The binder covered a largely helical, leucine-rich surface near the C-terminal end of the target sequence, taken from a DUF4116 domain-containing protein of Streptobacillus moniliformis. All structures and binding outcomes here were computed by a model, and none was measured.

Target sequence: MDWNNKELVLLEVKKNGWSLKYASDRLKDDKEIVLEAVKRYGGSLNYASNRLKDDEEIVLEAVKKYCWSLEYASDRLKDDEEIILEAVKKNGGSLKYASDRLKNDNNFLLELLELYNIKLYDLIAENI

Starting minibinder: QNADLKRMMELLKEMMEILEEIRELLEKSDSAETIKQIYKLFMRLIEIEEEYLAVVRRRRRRQ

Folding the sequences together gives this model.
């Protein structure tokens, strides 16, 4: 397997998203490759370049199914209120990986409370 | 009322009680200890939501 050949690596990550770890450094920095890898397996974010660990689209895609993928995101994104609230909308467990600053921010906690009030209302409406 | 529906309602009630407690804590104080309590309540809320959704999936499979 030529792990520097984009076409071959793209086909492989579509089968096994975790295989991004074997890709060349150049392809670990290729947004198309990495986006496809995290769609298949959010944990592939661990193997992405630091530039792509700071990419909002890639990080939000990774956390959809696997909130623990947020651990591998850049510190900037873990400290970004809008990104963390969006991640929590997709997967509530994302809150665990938010920066300590956000976890201690009264305004952020108020936004989070409002988000959960809406979620609860939706749960009641859908099942009651 | 079947057991799954009863369990779902119990979990919703617990979530409502936790949200009310969080609201009261946020209105009362912004001390470091209070903020830590709020965070723990959010983590508990997330666990309950996950359990609720698991019950929903179990109920759908039994139909």
């Amino acid at each position: 397997m030529d792990w520097n050949n984009k076409e071959l690596v793209l086909l492989e990550v579509k089968k096994n998203g975790w295989s991004l770890k074997y890709a060349s450094d150049r392809l670990k920095d290729d947004k198309e490759i990495v986006l496809e890898a995290v769609k298949r397996y959010g944990g592939s974010l661990n193997y992405a370049s630091n530039r792509l660990k700071d990419d909002e689209e890639i990080v939000l895609e990774a956390v959809k199914k696997y909130c623990w993928s947020l651990e591998y995101a850049s510190d900037r994104l873990k400290d970004d209120e809008e990104i963390i609230l969006e991640a929590v909308k997709k997967n509530g467990g994302s809150l665990k990986y938010a920066s300590d600053r956000l976890k201690n921010d009264n305004n952020f906690l108020l936004e989070l409370l409002e988000l959960y009030n809406i979620k609860l209302y939706d749960l009641i409406a859908e099942n009651i | 009322q079947n057991a799954d529906l009863k369990r779902m309602m119990e979990l919703l009630k617990e979530m409502m009680e936790i949200l009310e407690e969080i609201r009261e804590l946020l209105e009362k104080s912004d001390s470091a200890e209070t903020i830590k309590q709020i965070y723990k309540l959010f983590m508990r809320l997330i666990e309950i939501e996950e359990e609720y959704l698991a019950v929903v999936r179990r109920r759908r499979r039994r139909q």

The 63-residue binder laid two helices across the target between Gly92 and Ile128, so residues numbered above 63 are always the target's. Each trial made replacements in the template, the best design up to that point, and was compared with it.

Trial 1, Leu19Phe/Leu45Val, ranked far lower than the template. Phe19 touched the same target residues as the leucine (Leu113, Tyr116, Asn117 and Leu120), and Val45 still met Tyr116. Binder Met15 lost Leu123, but the contacts otherwise did little to explain the drop.

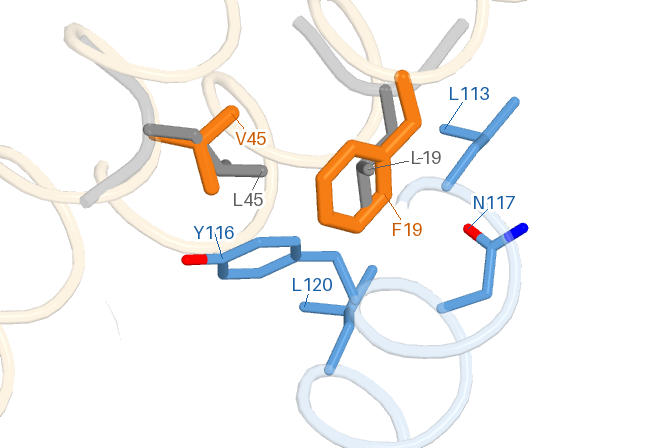
Leu19Phe/Leu45Val, with old side chains in gray, new ones in orange, and target Leu113, Tyr116, Asn117 and Leu120 in blue. Only one of the repeated predictions is pictured each time, with dashes for its possible hydrogen bonds; the text follows the consensus of the predictions, so the two can differ.

In trial 2, Leu5Tyr/Phe42His was predicted to weaken binding greatly. Leu5 had only grazed target Ile128, whereas Phe42 had sat among Leu95, Leu109, Leu112, Leu113 and Tyr116. The variant could not be placed reliably, perhaps because polar histidine suited that hydrophobic pocket poorly.

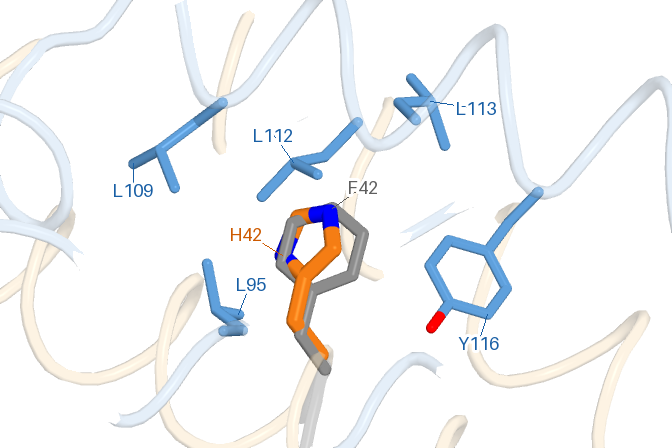
Phe42His among target Leu95, Leu109, Leu112, Leu113 and Tyr116.

Leu26Phe/Glu49Asn, in trial 3, ranked far lower and left the binder's position uncertain. Leu26 had rested against target Leu109, Leu110 and Leu113, and Glu49 had formed a salt bridge with Lys119. Either the added bulk or the lost charge could have been responsible.

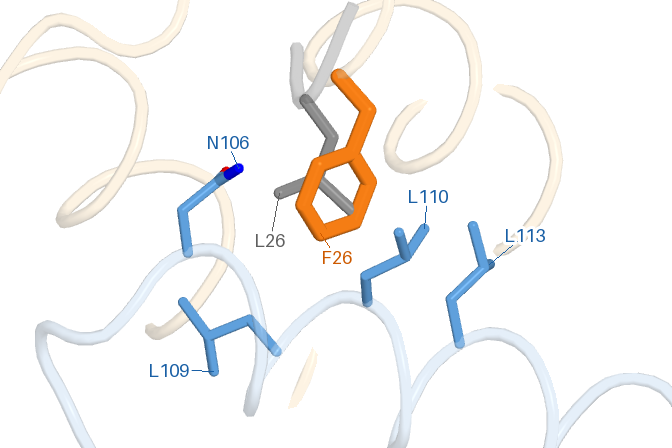
Leu26Phe beside target Asn106, Leu109, Leu110 and Leu113.

Trial 4 introduced Leu5Ile/Leu26Arg and ranked lower. Ile5 made no lasting contact, Arg26 kept only Leu110 of the target leucines at its site, and binder Phe42 lost Leu95. A charged side chain was probably a poor cover for this nonpolar patch.

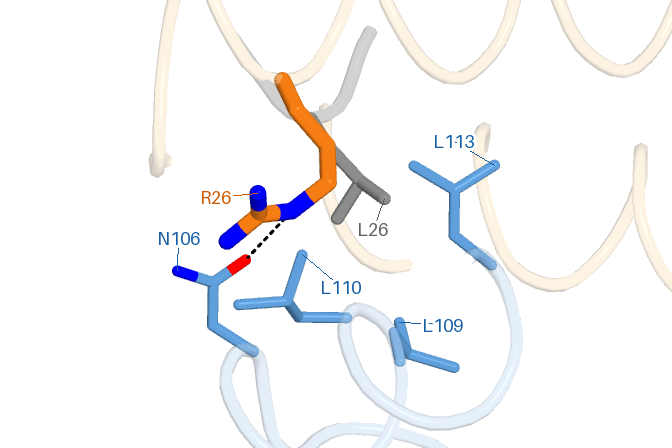
Leu26Arg with target Asn106, Leu109, Leu110 and Leu113.

With Leu19Tyr/Ile22Gly in trial 5, predicted binding weakened sharply. Both original side chains had touched target Leu113, and no dependable model of the new complex emerged. Glycine removes side-chain packing and tends to destabilize helices, which may have compounded a poor fit of the larger tyrosine.

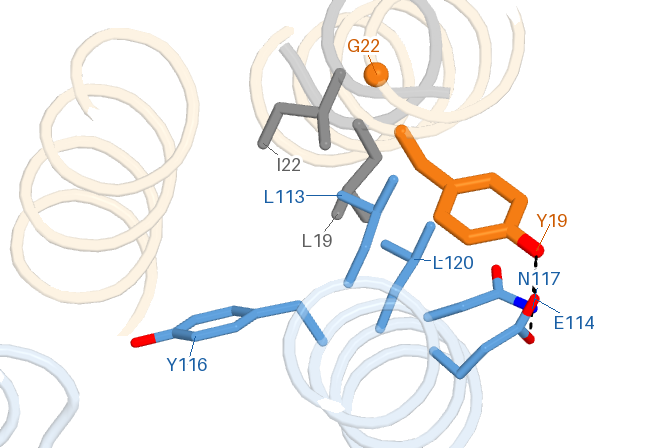
Leu19Tyr/Ile22Gly near target Leu113, Tyr116, Asn117 and Leu120.

Trial 6, Ile35Ala/Gln37Lys, ranked higher and became the template. Ala35 kept the isoleucine's contact with target Asn104 but gave up Leu109, while position 37 had no stable contact before or after. Alanine's preference for helices may have helped, though the contacts did not explain the gain.

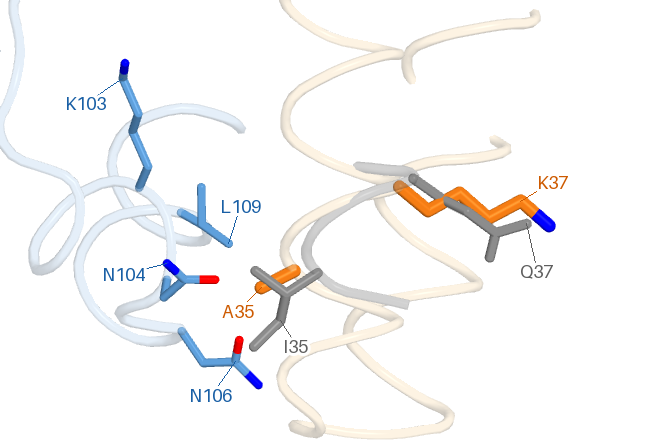
Ile35Ala/Gln37Lys with target Lys103, Asn104, Asn106 and Leu109.

Arg23His/Arg60Leu was predicted to weaken binding greatly in trial 7. His23 still lay against target Leu113, but Leu60 could not make the arginine's hydrogen bond to Asn127. Binder Tyr52 and Val56 also lost Asn127, and Leu12 lost Ile128, suggesting that this end of the interface had loosened.

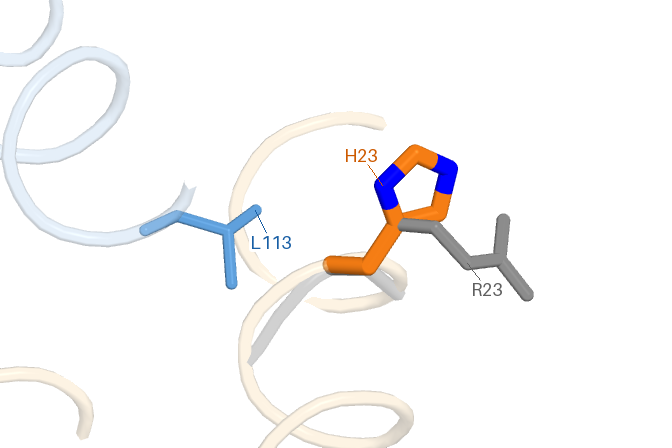
Arg23His beside target Leu113.

In trial 8, Leu19Tyr/Ala35Tyr ranked lower. Position 19 exchanged target Tyr116 for Asn117, and Tyr35 reached beyond Asn104 to Asn106 and Leu109. Despite gains elsewhere, binder Met16, Ile38 and Val56 lost packing contacts, so the larger rings may have shifted the helices.

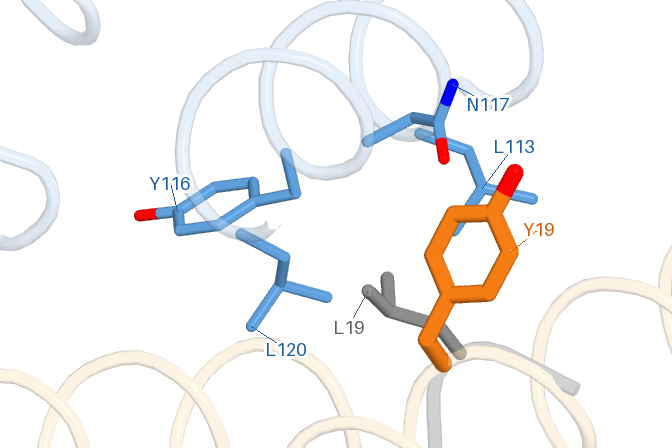
Leu19Tyr among target Leu113, Tyr116, Asn117 and Leu120.

Trial 9 paired Phe42Leu/Val56Ala and ranked far lower, with no trustworthy placement of the binder. Leucine is hydrophobic but may have underfilled the Phe42 pocket. Alanine also shortened a side chain that had met target Asn127, so the effects could not be separated.

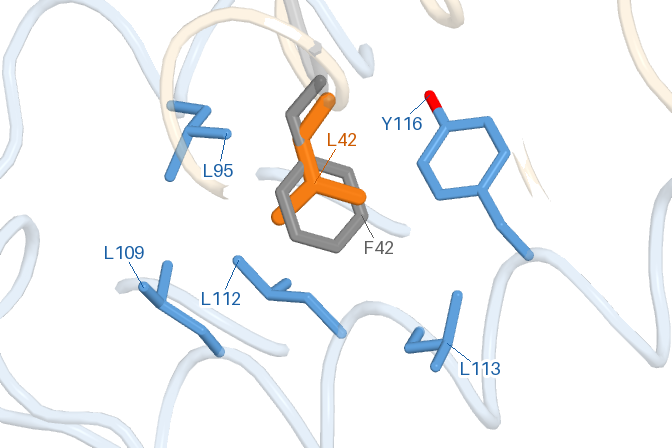
Phe42Leu with target Leu95, Leu109, Leu112, Leu113 and Tyr116.

For Glu24Gln/Leu26Tyr, trial 10 predicted weaker binding. Position 24 had no steady partner in either form. Tyr26 kept target Leu110 but traded Leu109 and Leu113 for Asn106, and binder Arg23 lost Leu113. The ring seemed to fit the leucine patch less well.

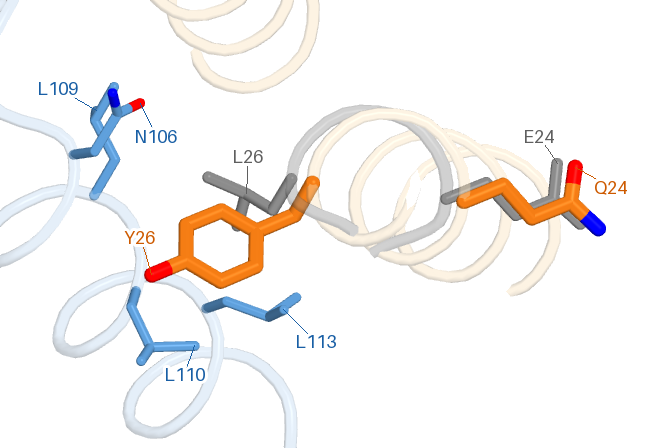
Glu24Gln/Leu26Tyr with target Asn106, Leu109, Leu110 and Leu113.

Asp30Gly/Ile38Ser ranked higher in trial 11, and both replacements were carried forward. Gly30, in the loop, and Ser38 only brushed target Asn106 and Leu109, against which their predecessors had packed. Binder Leu26 lost Leu113, but Met43 gained Leu95 and Glu49 formed a hydrogen bond to Tyr116. A more flexible loop or reduced bulk may have let the second helix settle better.

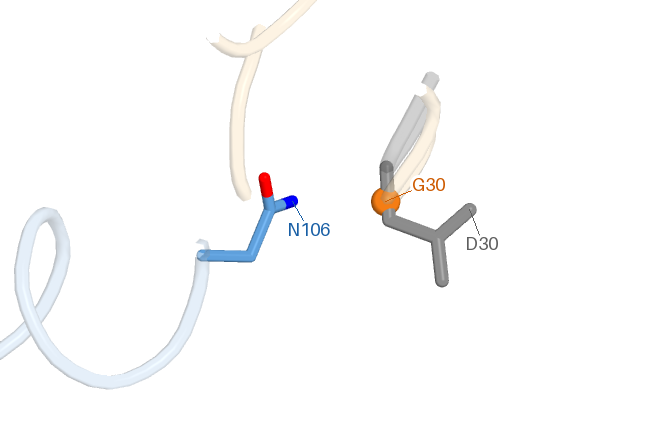
Asp30Gly beside target Asn106.

Trial 12, Met16Ala/Arg23Tyr, was predicted to weaken binding. Ala16 scarcely reached target Leu120, which the methionine had covered, while Tyr23 retained the arginine's contact with Leu113. Lost hydrophobic packing was a plausible cause, though the tyrosine could also have contributed.

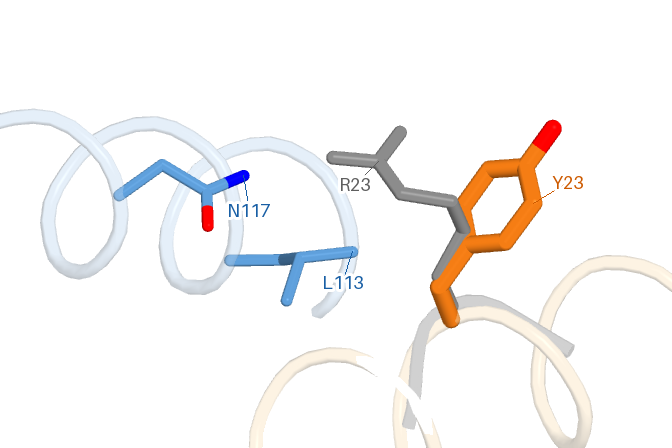
Arg23Tyr with target Leu113 and Asn117.

In trial 13, Arg23Tyr/Ser29Gly ranked lower. Tyr23 again met target Leu113, but Gly29 lacked the backbone hydrogen bond that Ser29 had made to Asn106. Adjacent glycines may have left the loop too mobile.

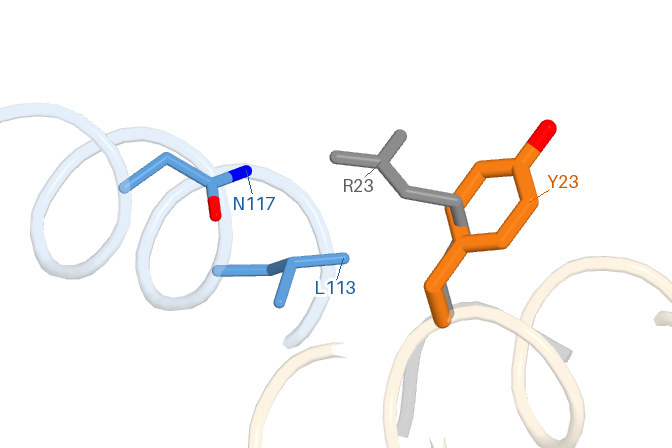
Arg23Tyr near target Leu113 and Asn117.

Met9Asn/Arg23Tyr gave weaker predicted binding in trial 14. Tyr23 stayed on target Leu113, while position 9 swapped packing against Ile128 for a hydrogen bond to Asn127, and binder Leu12 also lost Ile128. Every design with Tyr23 had ranked lower, hinting that arginine was preferable, but none isolated that replacement.

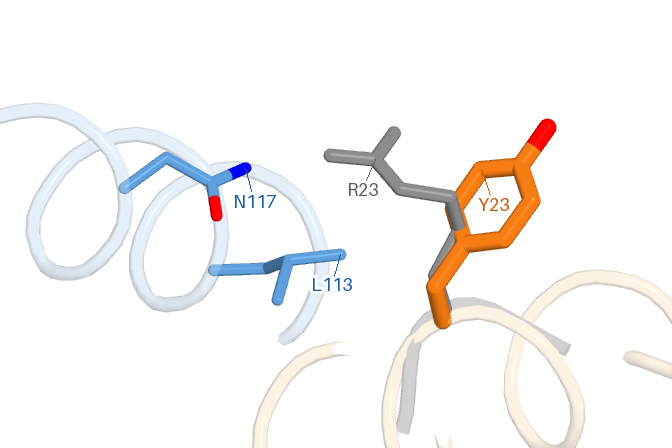
Arg23Tyr alongside target Leu113 and Asn117.

Trial 15 made Ala35Glu/Phe42Ile and ranked far lower, yielding no reliable arrangement of the complex. Glutamate added charge where alanine had touched target Asn104. Isoleucine, smaller and branched near the backbone, probably could not match the reach of the Phe42 ring.

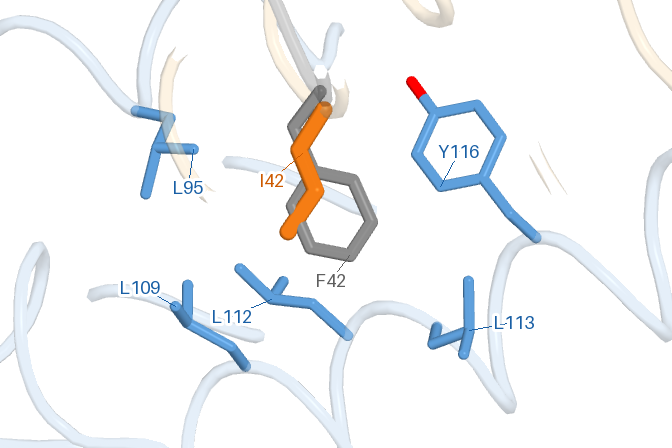
Phe42Ile among target Leu95, Leu109, Leu112, Leu113 and Tyr116.

Ala32Arg/Leu53Tyr left the ranking essentially unchanged in trial 16, and the template was kept. Arg32 and Tyr53 turned glancing contacts with target Asn104 and Leu123 into fuller packing. Binder Met8, Leu12 and Met15 lost Asn127, Ile128 and Leu123 respectively, which may have offset the gains.

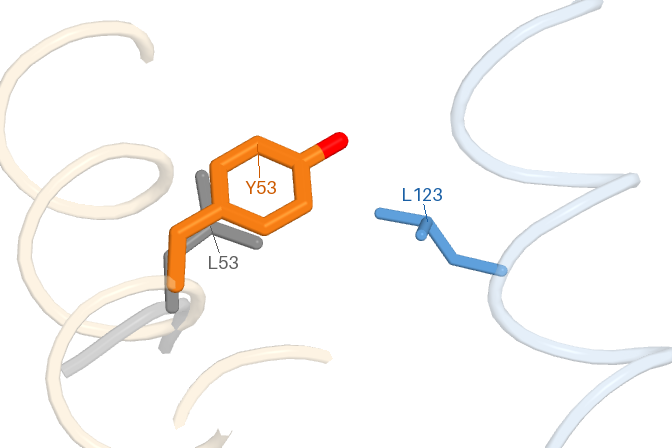
Leu53Tyr beside target Leu123.

In trial 17, Leu12Phe/Leu26Ala was predicted to weaken binding severely, and the binder could not be positioned with confidence. Leu12 had lain against target Ile124 and Ile128, and Leu26 against Leu109 and Leu110. Crowding at the first site or a gap at the second might have been the cause.

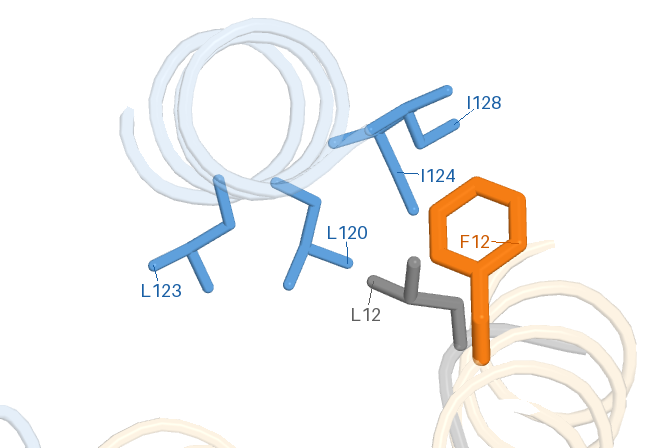
Leu12Phe with target Leu120, Leu123, Ile124 and Ile128.

Trial 18, Leu26Met/Phe42Ile, ranked far lower. Met26 kept target Leu110 but lost Leu109. Ile42 touched only Leu109, giving up Leu95, Leu112, Leu113 and Tyr116. This supported the idea that the pocket needed the ring, although position 26 had changed too.

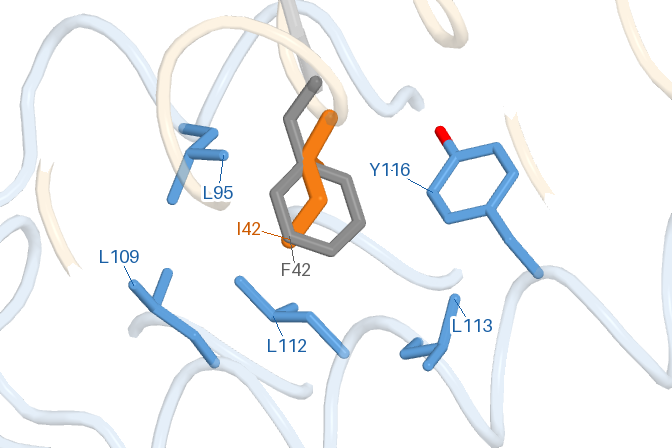
Phe42Ile with target Leu95, Leu109, Leu112, Leu113 and Tyr116.

The best design overall came from trial 11. It carried Asp30Gly/Ile35Ala/Gln37Lys/Ile38Ser, ranked far higher than the start and had a confidently predicted interface.

Final sequence: QNADLKRMMELLKEMMEILEEIRELLEKSGSAETAKKSYKLFMRLIEIEEEYLAVVRRRRRRQ

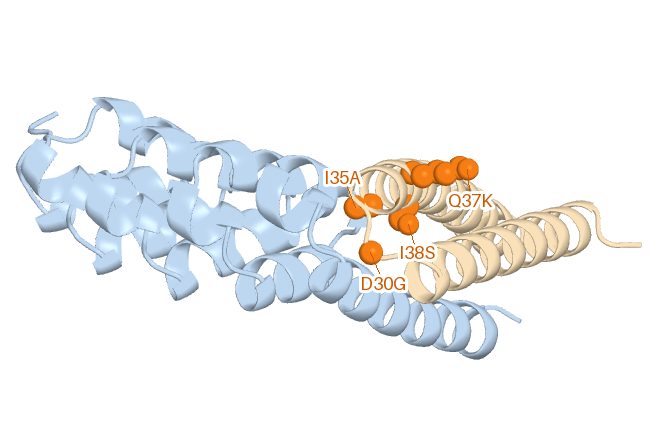
The final complex, with the target in pale blue, the binder in pale orange and side chains that differ from the start as orange spheres.

The predictions favored a hydrophobic binder face built around Phe42, in the pocket formed by target Leu95, Leu109, Leu112, Leu113 and Tyr116. Binder leucines at 12, 19 and 26 and methionines at 9, 15 and 16 covered the target's nonpolar strip from Leu109 to Ile128. Polar contacts bordered it: binder Glu49 with Lys119 and Tyr116, Tyr52 with the Leu123 backbone, Arg60 with Asn127, and Ser29, through a backbone hydrogen bond, with Asn106. Small residues at 30, 35 and 38 accompanied the gains.

Because replacements came in pairs, each single-position preference remained an inference. With that caution, the predictions favored keeping Arg23 and those polar contacts, and avoiding smaller or polar side chains at 42, aromatic rings at 12 and 19, glycine at 22, and departures from leucine at 26.